# Mutating a nanobody against a Catenibacterium LytTR protein

The target is an HTH LytTR-type domain-containing protein from Catenibacterium.

Target sequence: MERKLRTTFIVTPTHTYSTSEKLEDLLKRLGETFAMPHRSYIINLKMVQEITKDSALLVDGTSIPISRSYYKTLKDQINNLIP

Starting nanobody, numbered sequentially along the chain: QVQLQESGGGLVQAGGSLRLSCAASGYIRGINGIAWYRQAPGKEREFVAAIDTDDDTLYADSVKGRFTISRDNAKNTVYLQMNSLKPEDTAVYYCAAFQLGSSGAYSYWGQGTQVTVSS

A model of the two together, with the target as the first chain:
């Protein structure tokens, strides 16, 4: 059974075959338009439709949880990307 | 403000092709992708395809291999090339842009363009 890295919108550890890499280390390689809303997810901020206090809604309708400890960092990251 | 205008819809026989255009005007602040959605009568609006500013794409399973989304930055236009059309593709097609910001999330939608696929 093949598991694929979702490189466009969502990255989780369960979709990576070739590495024991922590998501935090992977995030450093993906660049500043990617974010971790939760310890188990990386998302592409350019494909987010909406952010609430507890979820990120992606353009395809996928809802990704935002843990409380990540929310402020996520909001700060979004604010830093706006000119 | 962002304004989006779709064009290119119409009537086509099954197996045929259409290219939709989504022209954007105005300044888009923040992080954006452009996405296509469609809504058939009596059904909920569903995702079709999206492209971001780095040309990363995503397709709904129902259109993979038949539809291609692309972007022309010089014209601020996103295209949806629809091949091998089926009657089930009949819908109003909308393009949308999403903008995240410090004061909230904003969505911008076009007026829609009708695609009708006859058997």
């Amino acid at each position: 059974m093949e598991r694929k890295l979702r490189t466009t919108f969502i990255v989780t550890p369960t979709h990576t075959y070739s590495t024991s890499e922590k998501l935090e280390d992977l995030l450093k390689r993906l660049g500043e338009t990617f974010a971790m809303p939760h310890r188990s997810y990386i998302i592409n901020l350019k494909m987010v439709q909406e952010i609430t206090k507890d979820s990120a809604l992606l353009v395809d309708g996928t809802s990704i949880p935002i843990s409380r400890s990540y929310y402020k960092t996520l909001k700060d990251q979004i604010n830093n990307l706006i000119p | 403000q962002v304004q989006l205008q779709e064009s290119g819809g119409g009537l086509v026989q099954a197996g045929g092709s259409l290219r939709l255009s989504c022209a954007a005007s105005g300044y888009i602040r923040g992080i954006n992708g452009i996405a296509w959605y469609r809504q058939a009568p009596g059904k909920e609006r569903e995702f079709v395809a999206a492209i971001d500013t780095d040309d990363d794409t995503l397709y709904a399973d129902s259109v993979k291999g038949r539809f291609t989304i692309s972007r022309d930055n010089a014209k601020n236009t996103v295209y949806l090339q629809m091949n091998s059309l089926k009657p089930e593709d009949t819908a109003v097609y909308y393009c949308a842009a999403f903008q995240l910001g410090s004061s909230g999330a904003y969505s911008y939608w076009g007026q829609g363009t009708q695609v009708t696929v006859s058997s």

Every structure and binding outcome here comes from computation rather than experiment.

## 1. F98S

Binder F98, in CDR3, rests against target Q49 and V59. Is F98S a help, a hindrance, or neither?

A large predicted hindrance. No reliable binding arrangement emerges, probably because small, polar serine cannot cover the surface that the ring does. The starting design remains the current lead.

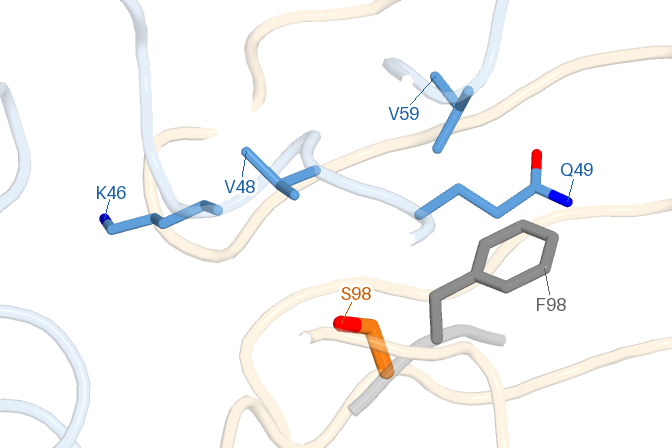
F98S near target K46, V48, Q49 and V59, with the old side chain gray, the new one orange and target residues blue. Here and below, any dashes link polar atoms that lie close in one sampled model; some don't hold up in repeat predictions, and the text doesn't count them.

## 2. D54W

Binder D54, in CDR2, forms a salt bridge with target K46. Is D54W harmful or helpful to the complex?

Harmful, as modelled. The mutant's placement is uncertain, and the likely cost is trading the lysine's charge partner for a bulky, neutral ring.

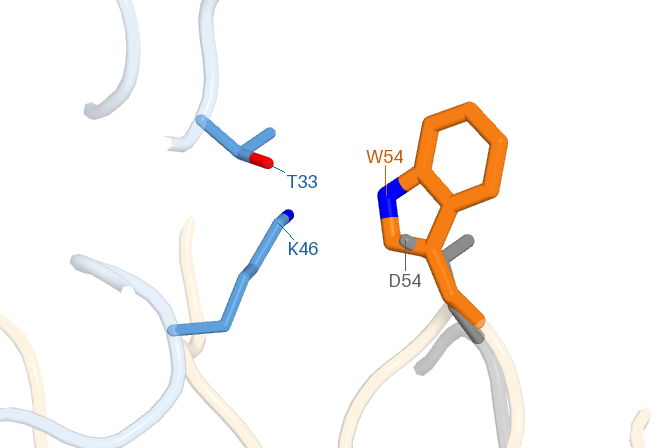
D54W with target T33 and K46.

## 3. G33Q

Binder G33, in CDR1, hydrogen-bonds to target K46, backbone to backbone. How does G33Q affect the favourability of binding?

Predicted favourability falls steeply, and no convincing complex forms. Where backbones approach so closely, there may be no room for glutamine.

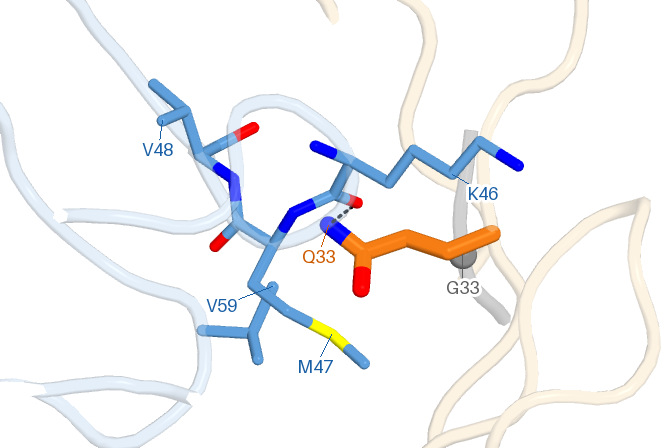
G33Q with target K46, M47, V48 and V59.

## 4. L100S

Binder L100, in CDR3, nestles against target V48 and I78. Would L100S compromise the binder's hold?

Yes, the hold is expected to loosen. The new contacts cannot be trusted, but serine presumably leaves this hydrophobic patch poorly covered.

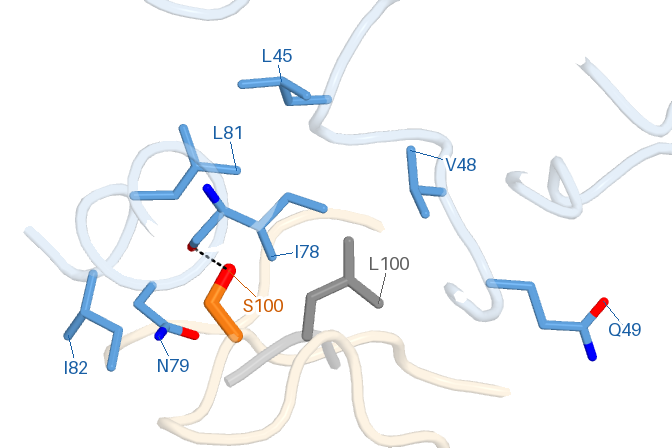
L100S with target L45, V48, I78, L81 and I82.

## 5. D52R

Binder D52, in CDR2, hydrogen-bonds to target N44, lies against K46 and M47, and forms a salt bridge with that lysine. Does D52R leave affinity intact?

No, predicted affinity drops, and the binder's position becomes unclear. A long, positive arginine probably repels target K46 and disrupts the bond to N44.

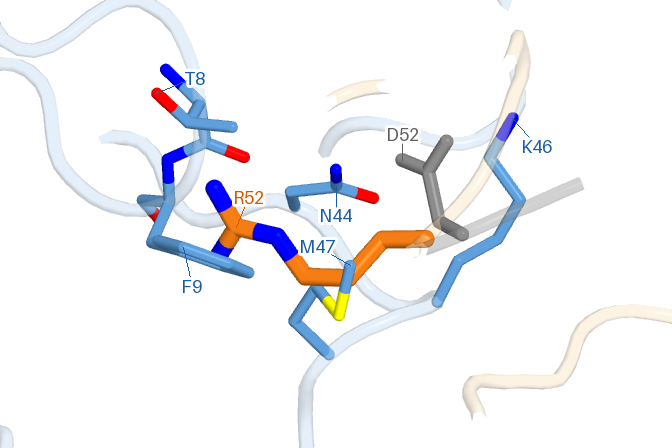
D52R laid onto the current lead's pose, with target N44, K46 and M47.

## 6. F98G

Does F98G, which removes the binder ring lying against target Q49 and V59, make the binder less effective?

Yes, it is predicted to be less effective, with no dependable pose. As with serine, lost ring packing is the likely cause, though the contacts do not explain why glycine costs less.

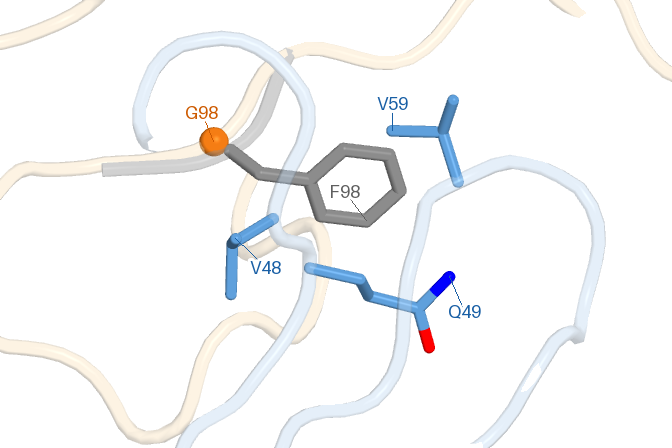
F98G laid onto the current lead's pose, with target V48, Q49 and V59.

## 7. D55G

Binder D55, in CDR2, has no lasting contact with the target. What is the verdict on D55G: help, hindrance, or neither?

A predicted help, so this mutant becomes the current lead. Glycine makes no regular contact either, but binder D54 now leans on target K46, while binder L58 leaves target F9. Added flexibility may let the loop settle more comfortably.

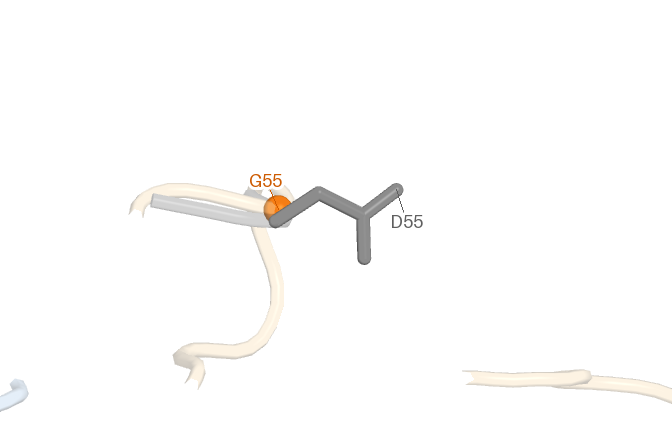
D55G, with no target residue close enough to draw.

## 8. L100D

In the current lead, binder L100 touches target V48, I51 and I78. Is L100D helpful or harmful?

Very harmful in the prediction, which yields no credible docking. Burying a carboxylate among these hydrophobic side chains would probably mean shedding water with little in return.

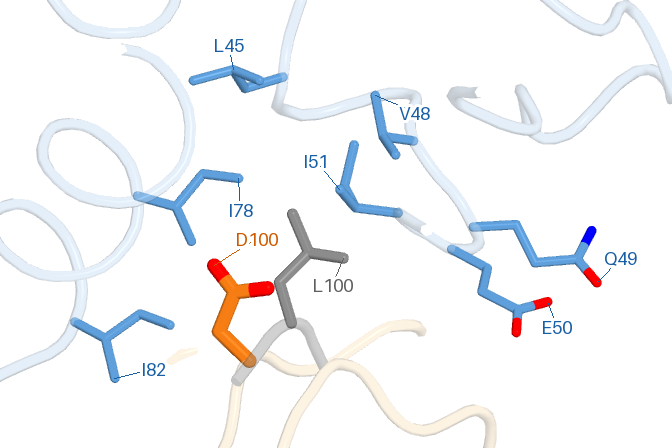
L100D laid onto the current lead's pose, with target V48, I51 and I78.

## 9. L100W

How does the favourability of binding respond to L100W, at the same binder leucine facing target V48, I51 and I78?

Computed favourability goes up, and the mutation joins the current lead. Tryptophan keeps those contacts, reaches target L81 and hydrogen-bonds to the backbone of target L45. Its broad ring probably fills the patch better, while its NH supplies a donor that leucine lacks.

Elsewhere, target K46 gains a hydrogen bond from binder T53 but loses its salt bridge to D52 and its packing with D54. Binder A105 eases off target E50.

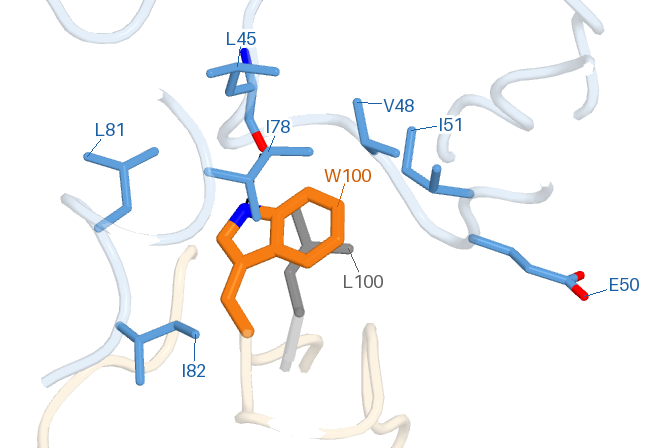
L100W with target L45, V48, I51, I78 and L81.

## 10. L58S

Binder L58, in CDR2, sits against target D60. Is L58S likely to compromise the hold on the target?

Yes, severely, according to the prediction. The mutant has no well-defined placement, suggesting that leucine's bulk supports the interface even beside a charged partner.

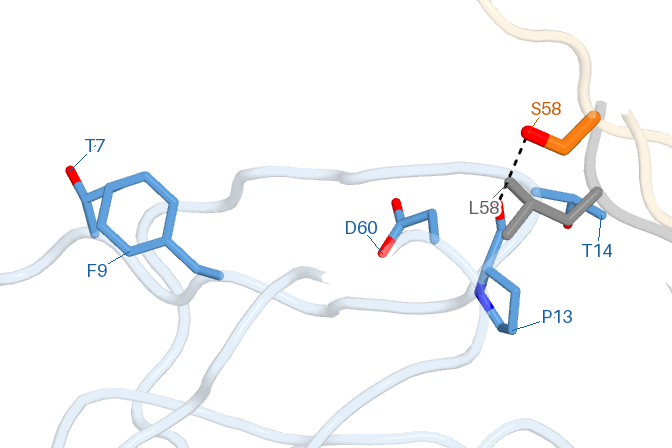
L58S with target F9, P13, T14 and D60.

## 11. A105G

Binder A105, in CDR3, only grazes target Q49 and E50. Does affinity stay intact with A105G?

No, modelled affinity falls. Glycine makes no persistent contact, and binder W100 loses its bond to target L45 and its packing against L81. The alanine may steady CDR3 so that the tryptophan seats properly.

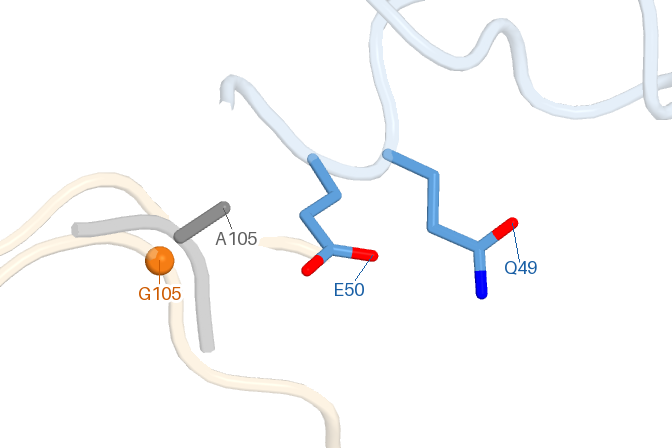
A105G with target Q49 and E50.

## 12. A50L

Binder A50, in CDR2, abuts target M47. Does A50L render the binder less effective?

Yes, far less effective, as computed. Leucine still meets M47, but the binder shifts. Its D52 regains the salt bridge to target K46 while losing packing there and the bond to N44, and binder N32 also leaves K46. Binder L58 and W100 gain packing against target P13 and L45, respectively. Leucine seems too large for the original fit.

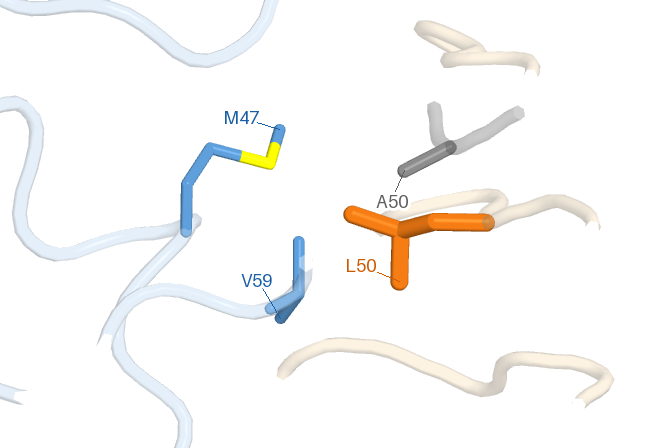
A50L with target M47 and V59.

## 13. G30I

Binder G30, in CDR1, brushes target P83. Would you call G30I a help, a hindrance, or neither?

A predicted hindrance. Isoleucine finds no stable partner. Target K46 gains a backbone bond with binder G33 and a salt bridge with D52 but loses its bond to T53, and binder W100 leaves target L81. The branched residue may reshape the loop without contributing packing of its own.

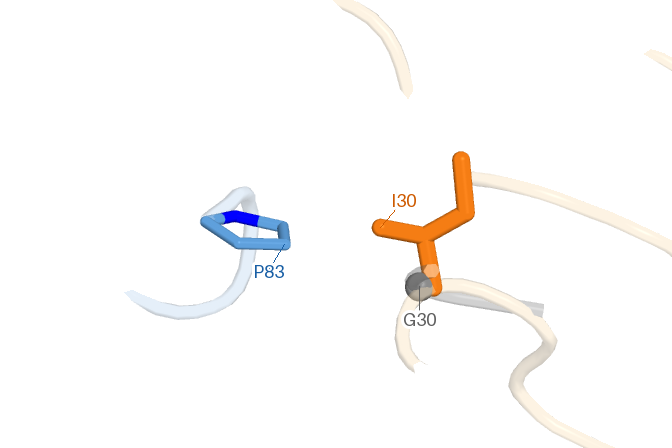
G30I with target P83.

## 14. G101W

Binder G101, in CDR3, makes glancing contact with target I82. Does G101W harm or help the complex?

It greatly harms the modelled complex. The new ring only skims target N79 and I82, while binder W100 trades packing against target I51 for L45. Bulk here may displace the neighbouring tryptophan, though these modest changes hardly explain so large a loss.

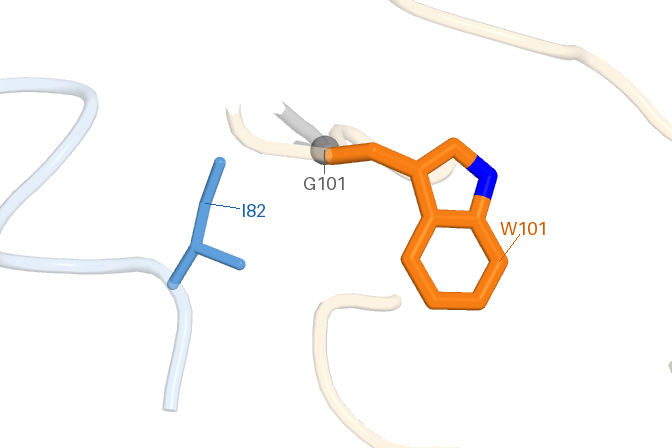
G101W with target I82.

## 15. D54S

Binder D54 still forms its salt bridge with target K46. What does D54S do to the favourability of binding?

It goes down in the prediction. Serine hydrogen-bonds to the lysine but offers no charge. Together with D54W, this suggests that the negative charge itself matters.

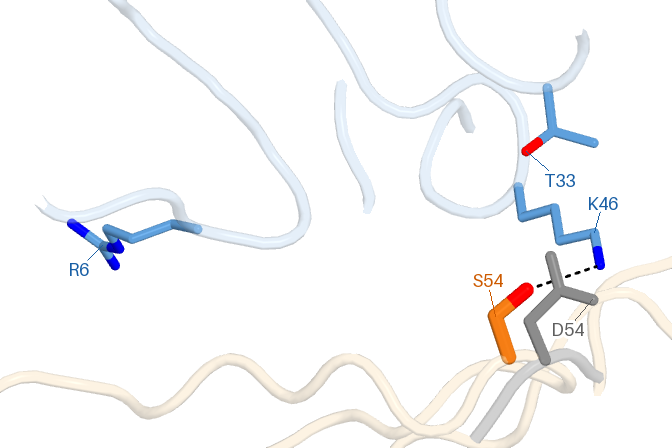
D54S with target R6, T33 and K46.

## 16. R29G

Binder R29, in CDR1, has no consistent partner on the target. Would R29G compromise the hold?

Unlikely; the predicted hold stays about the same. Glycine is similarly unengaged, so this side chain appears to matter little. The current lead keeps its arginine.

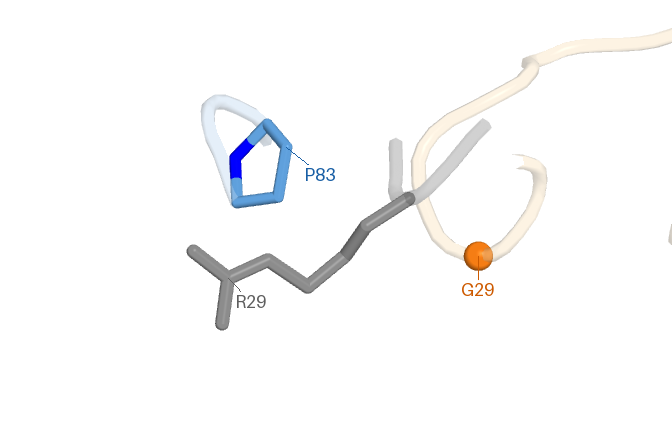
R29G with target P83.

## 17. D56N

Binder D56, in CDR2, lies against target T7. Does D56N leave affinity unchanged?

No, predicted affinity increases, and the mutation is kept. Asparagine exchanges that contact for light touches on target F34, N44 and M47. A neutral amide may suit this partly hydrophobic surface better, although such faint contacts leave the reason uncertain.

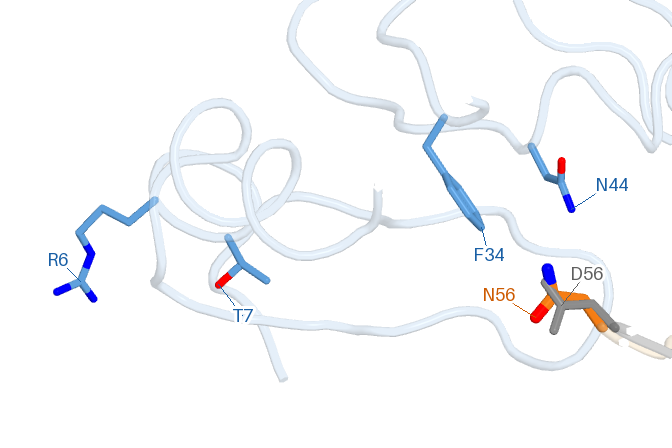
D56N with target R6, T7, F34 and N44.

## What this target wants from a binder

The best design carries D55G, D56N and L100W. It is predicted to bind far better than the start, with moderate confidence in its interface.

Its sequence: QVQLQESGGGLVQAGGSLRLSCAASGYIRGINGIAWYRQAPGKEREFVAAIDTDGNTLYADSVKGRFTISRDNAKNTVYLQMNSLKPEDTAVYYCAAFQWGSSGAYSYWGQGTQVTVSS

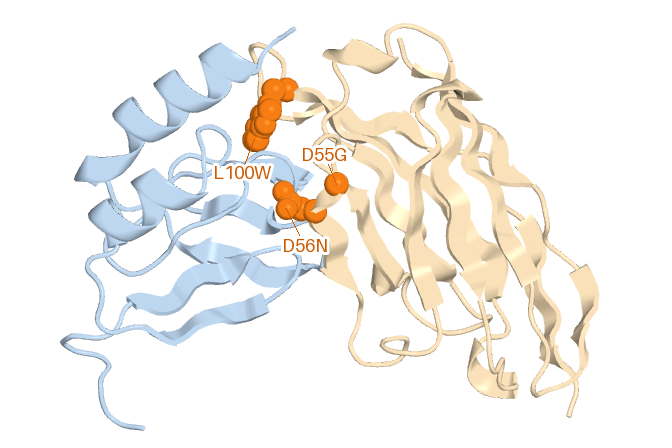
The final complex, with the target pale blue, the binder pale orange and the side chains changed from the start as orange spheres.

In CDR3, the predictions favor aromatic side chains: F98 against target Q49 and V59, and W100 against target V48, I51, I78, L81 and I82, bonded to the L45 backbone. In CDR2, they favor polar partners for target N44 and K46 (binder D52, T53 and a negatively charged D54), a small A50 against target M47, and a bulky L58 against target P13 and D60. Nearby, glycine at 55 and asparagine at 56 fare better than aspartate. Framework residues Y37 and F47 also meet target V59, but their preferences are untested.

The predictions disfavor small or polar replacements at binder positions 58, 98 and 100, a positive charge at 52, and loss of the charge at 54. They also argue against adding bulk at G30, G33, A50 or G101, or trimming A105 to glycine.